An arginine near the end of a helix stood out on the target, a transcription regulator from Lactobacillaceae, because both helices of the 63-residue starting minibinder converged on it. All structures and outcomes here were computed, and none was tested experimentally.

Target sequence: MSPKELKDQKLTDIFKALMGLLKERSFEEISVTMLAKRAGVSRAYYYKNFSTFEDIVNKYEMLRIITYLRQLPDAAGFTLETLMTHYFQLVLVDRDDQLVLISTGKEQILIKTFHTVLVYLLRNKLIPLSERTTDPYWGDYFSGAVINLSISWLKQGATESPQFMGRKIATFVN

Starting binder sequence: SREELDRRDEALIDRYFKAMFRAFSKAKKSSDPEEREYYYEVAEKLLEKVFKIKERMEARRRQ

The predicted pose of the binder on its target:
């Protein structure tokens, strides 16, 4: 296992441990000792790499964004439907963890992360809806709507395919 | 000024995001596994810089 792979695995381990603990108790009830023990990492590892438990979530979401961007087609060829299809695929893979983050009131991390990626994709004309994004509130509107739809979809069992959900969003925006 | 720092940080983010996306594109077009991994790592590091600058801007706003 490369140093990079080991680093990513430790981040995944501590994130999954945090999600598991949050199914049992609140953020305030979780200690660094409890988290490190659950994750199979040292307390020193925690203090070296993170400032807060929320920092673990932020760093893991970064890893998820990188996965999302790697799965996108070459820039010249994707549509809003394709972009959203890949987003719902990513959401489905991590369904249980997404639901835990939502239940603890941390959905703003998901919205902010998606908004950042979307806004800069649009500013760089990497999706075909650049004209619709000149309004400064459009990013907030769209990212909030997408996250809320993904929450509803996950809670109802995610029975429709990611492609169906991607098309639904594209239909709503048009 | 705070507004000048924010403008410079937004310009940096834009440049890093563009470079990150170009690195992803190069990786996807390459048939060499080592070259693909190199450009994916480059893209990952550039995205980390984008979010680090976003955090810096948010911290300034809260002060």
């Amino acid at each position: 296992m490369s140093p990079k792979e080991l680093k990513d695995q430790k981040l995944t381990d501590i994130f999954k441990a945090l999600m598991g603990l949050l199914k049992e108790r609140s953020f305030e009830e979780i200690s660094v000792t409890m988290l490190a023990k659950r994750a199979g990492v040292s307390r020193a590892y925690y203090y070296k790499n993170f400032s807060t438990f929320e920092d673990i979530v932020n760093k893991y979401e970064m890893l998820r964004i990188i996965t999302y961007l790697r799965q996108l087609p070459d820039a010249a060829g994707f549509t809003l439907e394709t972009l959203m299809t890949h987003y719902f695929q990513l959401v489905l893979v991590d369904r249980d963890d997404q639901l835990v983050l939502i239940s603890t009131g941390k959905e703003q991390i998901l919205i902010k992360t998606f908004h950042t990626v979307l806004v800069y994709l649009l500013r760089n004309k990497l999706i075909p809806l650049s004209e619709r994004t000149t309004d400064p509130y459009w990013g907030d509107y769209f990212s909030g709507a997408v996250i809320n739809l993904s929450i509803s979809w996950l809670k109802q069992g995610a029975t429709e395919s990611p492609q169906f959900m991607g098309r639904k969003i594209a239909t709503f925006v048009n | 000024s705070r507004e000048e720092l924010d403008r410079r940080d937004e310009a940096l983010i834009d440049r890093y995001f563009k470079a990150m996306f170009r690195a992803f594109s190069k990786a996807k077009k390459s048939s060499d596994p080592e070259e693909r991994e190199y450009y994916y790592e480059v893209a990952e590091k550039l995205l980390e810089k984008v979010f680090k600058i976003k955090e810096r801007m948010e911290a300034r706003r809260r002060q």

That arginine, target R70, met binder F24, K28 and Y40. The binder's first helix also lay against target Y120 and its neighbours, while the second covered target M62, I65 and I66. Each design mutated the reference, meaning the best binder so far, initially the starting sequence.

## Design 1

Mutating I to M at position 13, F to I at 17, E to D at 48 and F to Y at 51 was predicted to impair binding severely. Binder I13 and F17 had rested against target Y120, and binder E48 and F51 against target M62. Both patches were altered at once, and no reliable pose emerged to show which mattered.

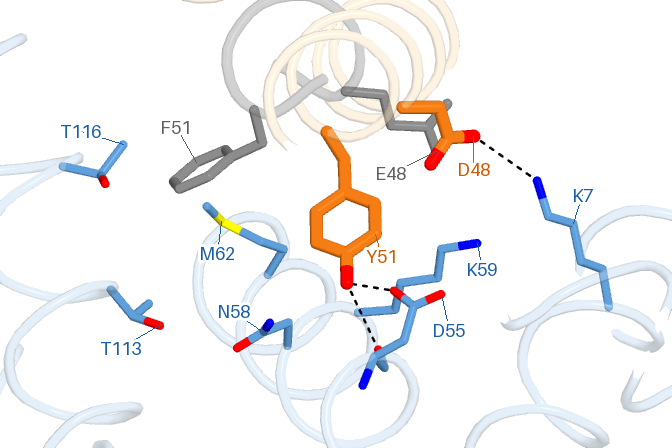
F to Y at position 51 and E to D at 48 near target M62 and T116, with old side chains gray, new ones orange and target residues blue. Each close-up shows one of several predicted models, with close polar atoms joined by dashes; the discussion ignores those that don't recur across predictions.

## Design 2

K to R at position 54 left predicted binding about the same. The lysine had grazed target T116 and Y120, whereas arginine formed a hydrogen bond to T116. This extra bond brought no clear benefit, and lysine was kept.

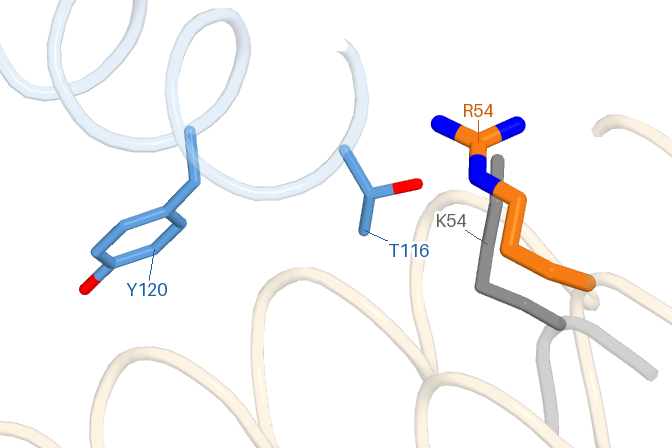
K to R at position 54, with target T116 and Y120.

## Design 3

F to W at position 24 was predicted to weaken binding. The phenylalanine, on the first helix, had nestled against target I66, L69 and R70. The larger indole may have fitted poorly there, although the modelled placement was too uncertain to tell.

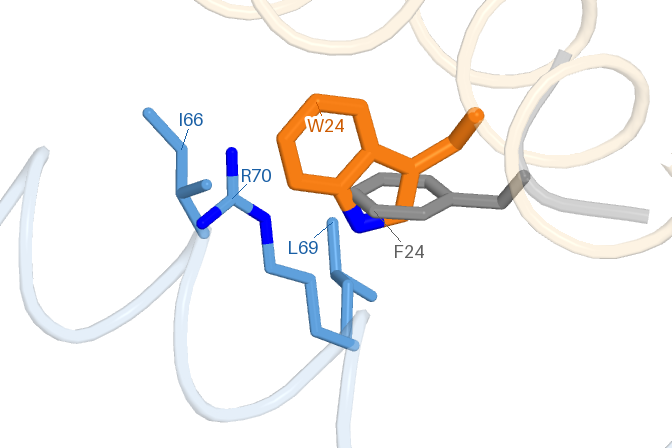
F to W at position 24, beside target I66, L69 and R70.

## Design 4

For M to L at position 20, K to E at 29, F to G at 51 and E to K at 58, the predicted effect was strongly negative. No dependable pose resulted. Glycine removed a ring that had covered target M62 and I65 and may have loosened the helix, while the charge reversal at 58 took away the salt-bridge partner of target K112.

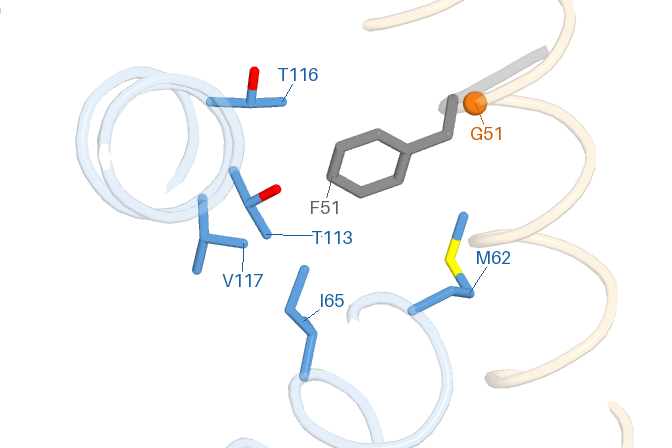
F to G at position 51, overlaid on the reference pose near target M62, I65 and T116.

## Design 5

A to I at position 43 was predicted to strengthen binding greatly. The alanine, on the second helix, had made no lasting contact, but isoleucine reached target I66, probably burying more hydrophobic surface. The first helix's contacts shifted too: binder F17 gained target T116, V119 and a backbone hydrogen bond to N124, while binder E10 and I13 lost target Y120, and binder M20 left target L69. This design became the reference.

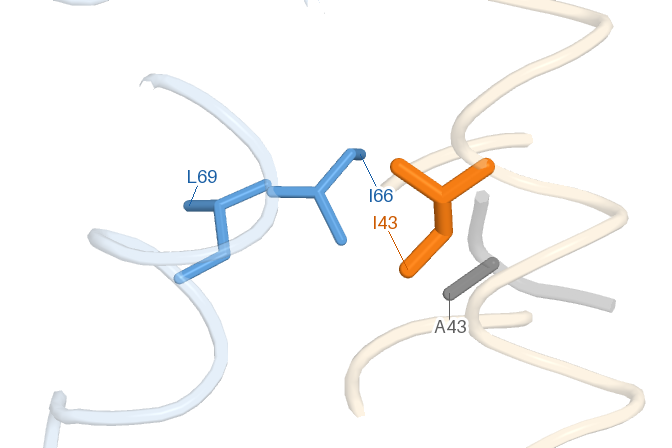
A to I at position 43, with target I66 and L69.

## Design 6

E to D at position 41 made no appreciable difference to predicted binding and was not adopted. Glutamate had leaned on target K4, which the shorter aspartate scarcely reached, suggesting that this contact contributed little.

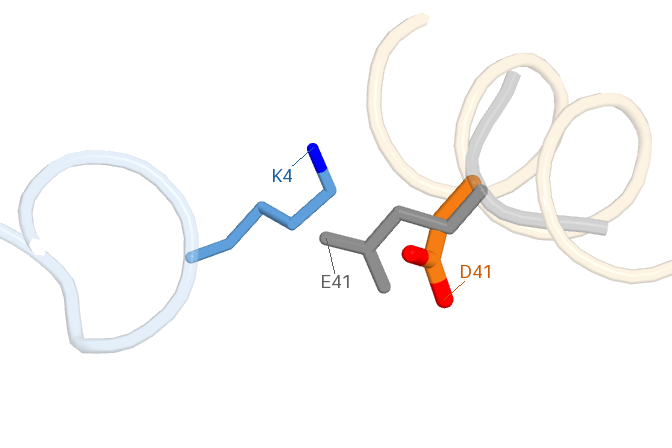
E to D at position 41, beside target K4.

## Design 7

Together, M to N at position 20, E to Q at 37 and E to D at 41 were predicted to weaken binding sharply. The binder could not be placed reliably. As the mutation at 41 had been neutral alone, the likelier causes were a polar amide replacing methionine against target Y120, or loss of the charge that paired binder E37 with target R70.

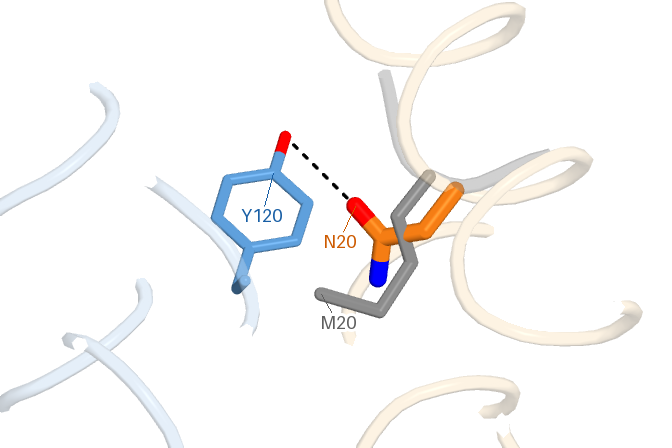
M to N at position 20, near target Y120.

## Design 8

The predicted effect of M to W at position 20, E to Q at 37 and K to T at 54 was strongly negative. The original residues had contacted target Y120, R70 and the K112/T116 pair, respectively. Crowding by tryptophan or the missing salt bridge to target R70 could have contributed, but the pose was too doubtful to decide.

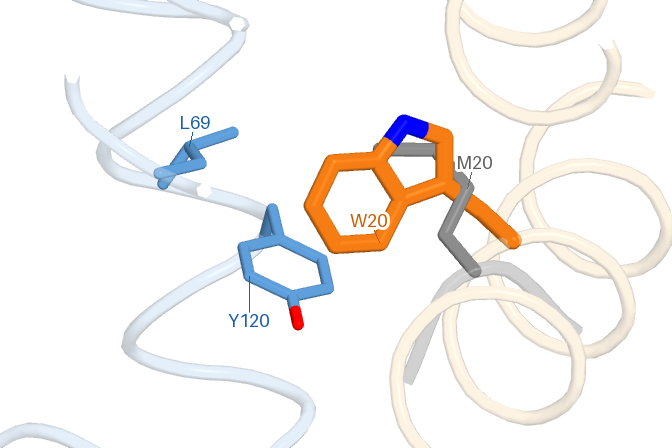
M to W at position 20, with target L69 and Y120.

## Design 9

Mutating F to H at position 21, E to D at 41, E to A at 55 and R to A at 61 was predicted to improve binding. Histidine kept the ring contacts with target Y120, N124 and L126, perhaps suiting that partly polar patch. Binder D41 only brushed target K4, and neither alanine engaged the target, though alanine generally favors helices. The contacts did not clearly explain the gain. All four mutations entered the reference.

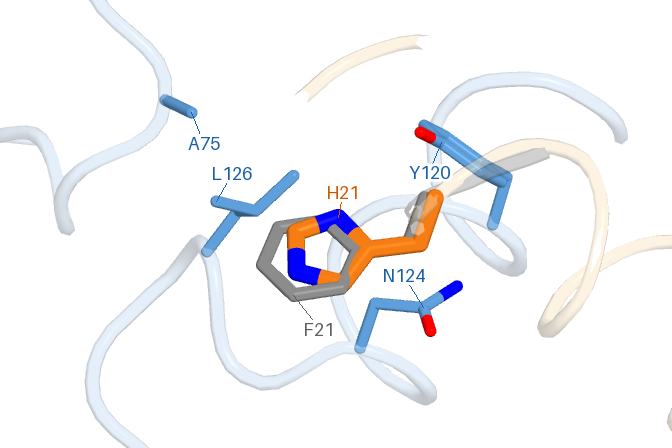
F to H at position 21, among target Y120, N124 and L126.

## Design 10

With E to Q at position 44, K to Q at 54 and R to A at 62, the predicted effect was positive. Binder E44 had formed a salt bridge with target K4 but sat near the negatively charged target D8. Neutral glutamine hydrogen-bonded to both, plausibly relieving repulsion. Binder Q54 gained a hydrogen bond to target T116, as did binder H21 to target Y120, while position 62 stayed out of contact. The three mutations were carried forward together, their separate contributions unknown.

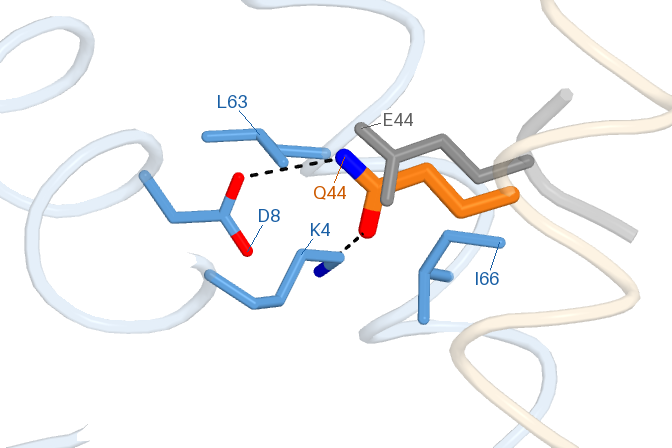
E to Q at position 44, with target K4, D8 and I66.

## Design 11

K to T at position 28, E to K at 37, V to Y at 50 and E to L at 58 were predicted to impair binding greatly. No trustworthy pose remained. Binder K28 had hydrogen-bonded to the backbone of target L69, R70 and L72, probably beyond threonine's reach, and the acidic partners of target R70 and K112 were both gone.

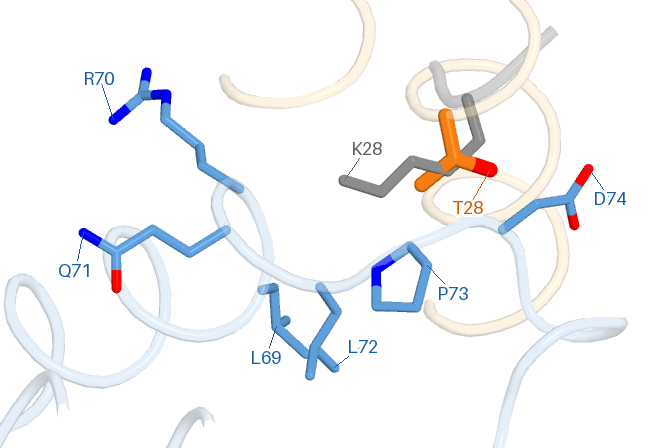
K to T at position 28, overlaid on the reference pose beside target L69 through D74.

## Design 12

Binding was predicted to weaken markedly with K to V at position 28, L to F at 47 and E to F at 58. Valine could not supply lysine's side-chain hydrogen bonds, nor phenylalanine the salt bridge to target K112. A ring at 47 may also have crowded target M62 and I65, where leucine had fitted, but the new geometry was uncertain.

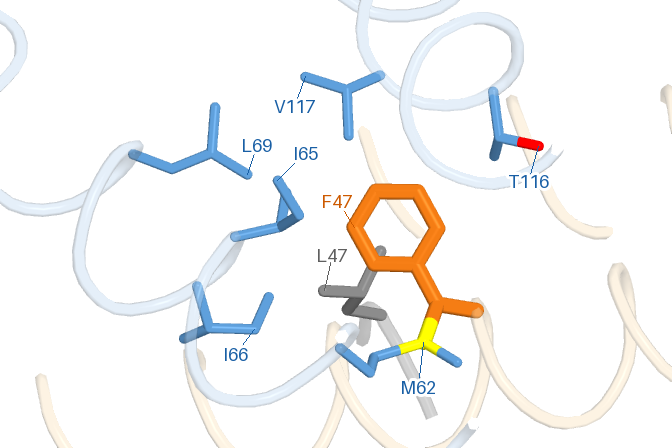
L to F at position 47, near target M62, I65 and I66.

## Design 13

The combination of F to N at position 17, Y to L at 40, F to Y at 51 and E to R at 58 had a strongly negative predicted effect. Binder N17 kept target R123 but lost T116, V119 and Y120, and binder R58 put a positive charge beside target K112. These changes may have outweighed any benefit from binder Y51, which touched more of the target but lost target I65. Binder L40 still met target R70.

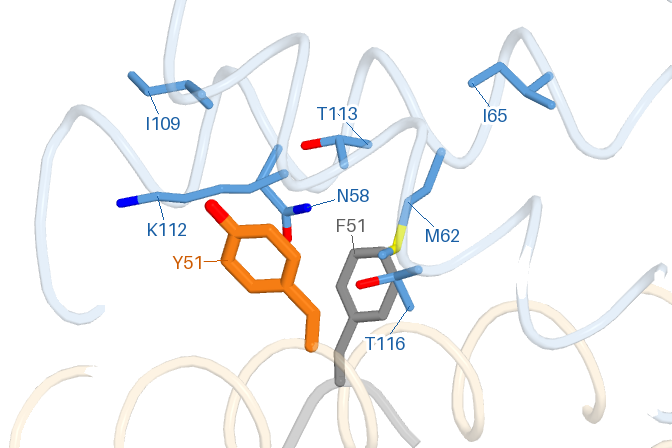
F to Y at position 51, with target N58, M62, K112 and T116.

## Design 14

H to L at position 21, K to Q at 28, I to L at 43 and F to M at 51 were predicted to weaken binding severely. Binder L21 lost the hydrogen bond to target Y120, and binder Q28 lost those to the target backbone. Binder L43 retained target I66, while binder M51 kept target M62 but not I65. The lost polar contacts offered a plausible explanation, though none was isolated.

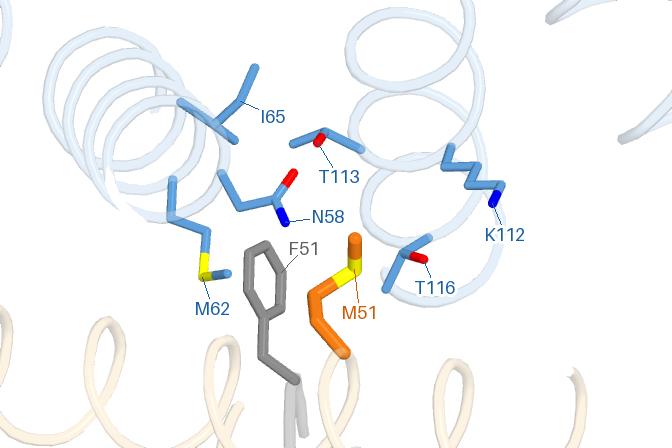
F to M at position 51, near target M62, I65 and T116.

## Design 15

For K to Y at position 28, Y to E at 40, Q to K at 44 and F to V at 51, the predicted effect was large and negative. Without a credible pose, the causes could only be inferred: the amine that bound the target backbone was gone, binder K44 might repel target K4, and valine offered less surface to target M62 and I65.

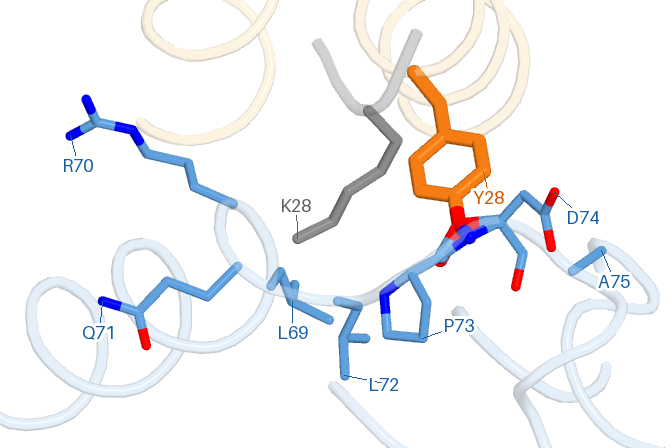
K to Y at position 28, beside target L69 through A75.

## Design 16

Mutating D to W at position 14, H to W at 21, K to R at 28 and Y to E at 40 was predicted to impair binding substantially. Binder R28 and E40 formed new salt bridges with target D74 and R70, respectively. However, position 14 lost its bridge to target R123, position 21 its hydrogen bond to target Y120, and position 28 its bonds to the backbone of target L69 and R70. Binder E37 also left target R70 and approached the like-charged target E5. The new pairs apparently did not compensate.

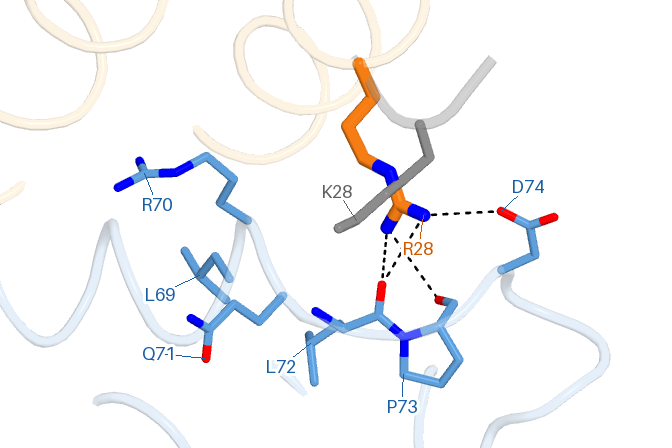
K to R at position 28, with target L72, P73 and D74.

## Design 17

Predicted binding was essentially unchanged by K to R at position 18, so the reference stood. Both side chains merely skimmed target N124, consistent with a peripheral position.

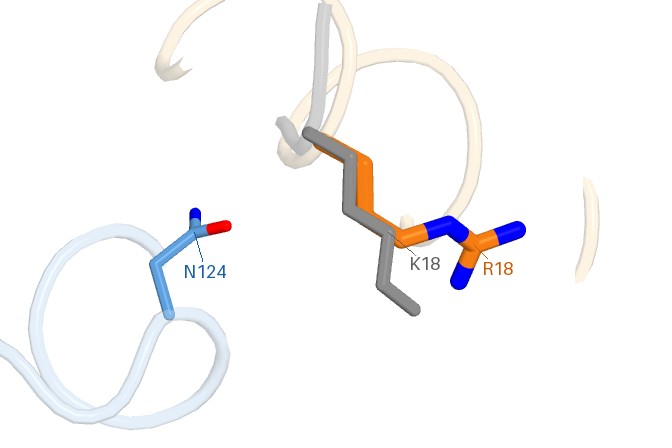
K to R at position 18, near target N124.

## Design 18

D to E at position 14, E to D at 37 and Y to Q at 40 were predicted to weaken binding greatly. Binder E14 preserved the salt bridge to target R123, and binder Q40 still touched target R70. The shorter binder D37, however, lost its bridge to that arginine, and binder K28 released the backbone of target L69 and R70. Reach and shape therefore seemed to matter here as well as charge.

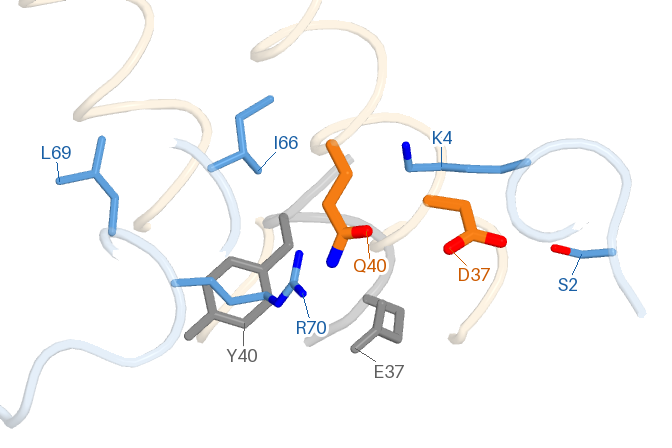
Y to Q at position 40 and E to D at 37, with target K4 and R70.

## Design 19

The predicted effect of F to L at position 17, D to E at 41 and Q to E at 44 was strongly negative. Binder L17 kept target Y120 and N124 but lost T116, V119 and R123, and binder E41 hardly reached target K4. Binder E44 again placed a negative charge near target D8. Reduced packing and renewed repulsion may both have contributed.

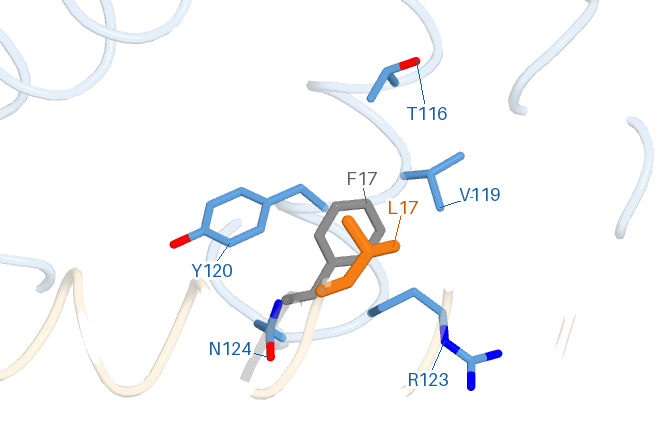
F to L at position 17, among target T116, V119, Y120 and R123.

## What the predictions favored

Design 10 was the best overall and was predicted to bind far better than the starting binder. It combined I43 from design 5, H21, D41, A55 and A61 from design 9, and its own Q44, Q54 and A62.

Final binder sequence: SREELDRRDEALIDRYFKAMHRAFSKAKKSSDPEEREYYYDVIQKLLEKVFKIQARMEARAAQ

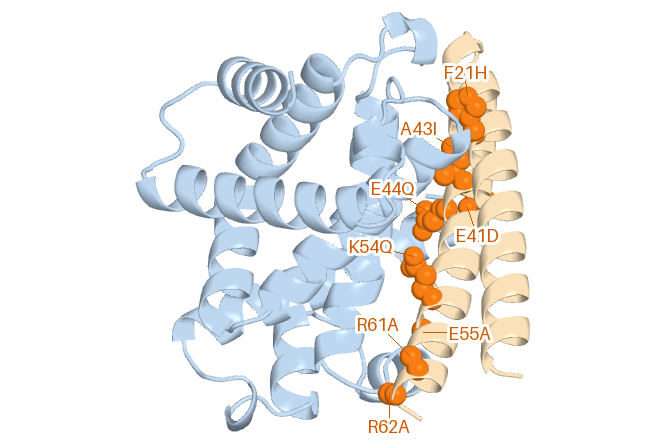
The final complex, with the target pale blue, the binder pale orange and side chains that differ from the start as orange spheres.

The predictions favored a hydrophobic core, with binder I43, L47 and F51 covering target M62, I65 and I66, binder F17 and M20 against target Y120, and binder F24 against target L69, L72 and F78. Single mutations gave the firmest evidence, supporting isoleucine over alanine at 43 and phenylalanine over tryptophan at 24.

Around this core, the preferred binder had lysine at 28 to reach the target backbone, tyrosine at 40 against target R70, histidine at 21 to hydrogen-bond with target Y120, and neutral glutamine at 44 between target K4 and D8. Binder D14, E37 and E58 supplied acidic partners for target R123, R70 and K112, respectively. The predictions argued against replacing binder K28, shrinking the rings at 17 or 51, shortening or neutralizing binder E37, and placing like charges together, although these cautions all rested on designs with several mutations.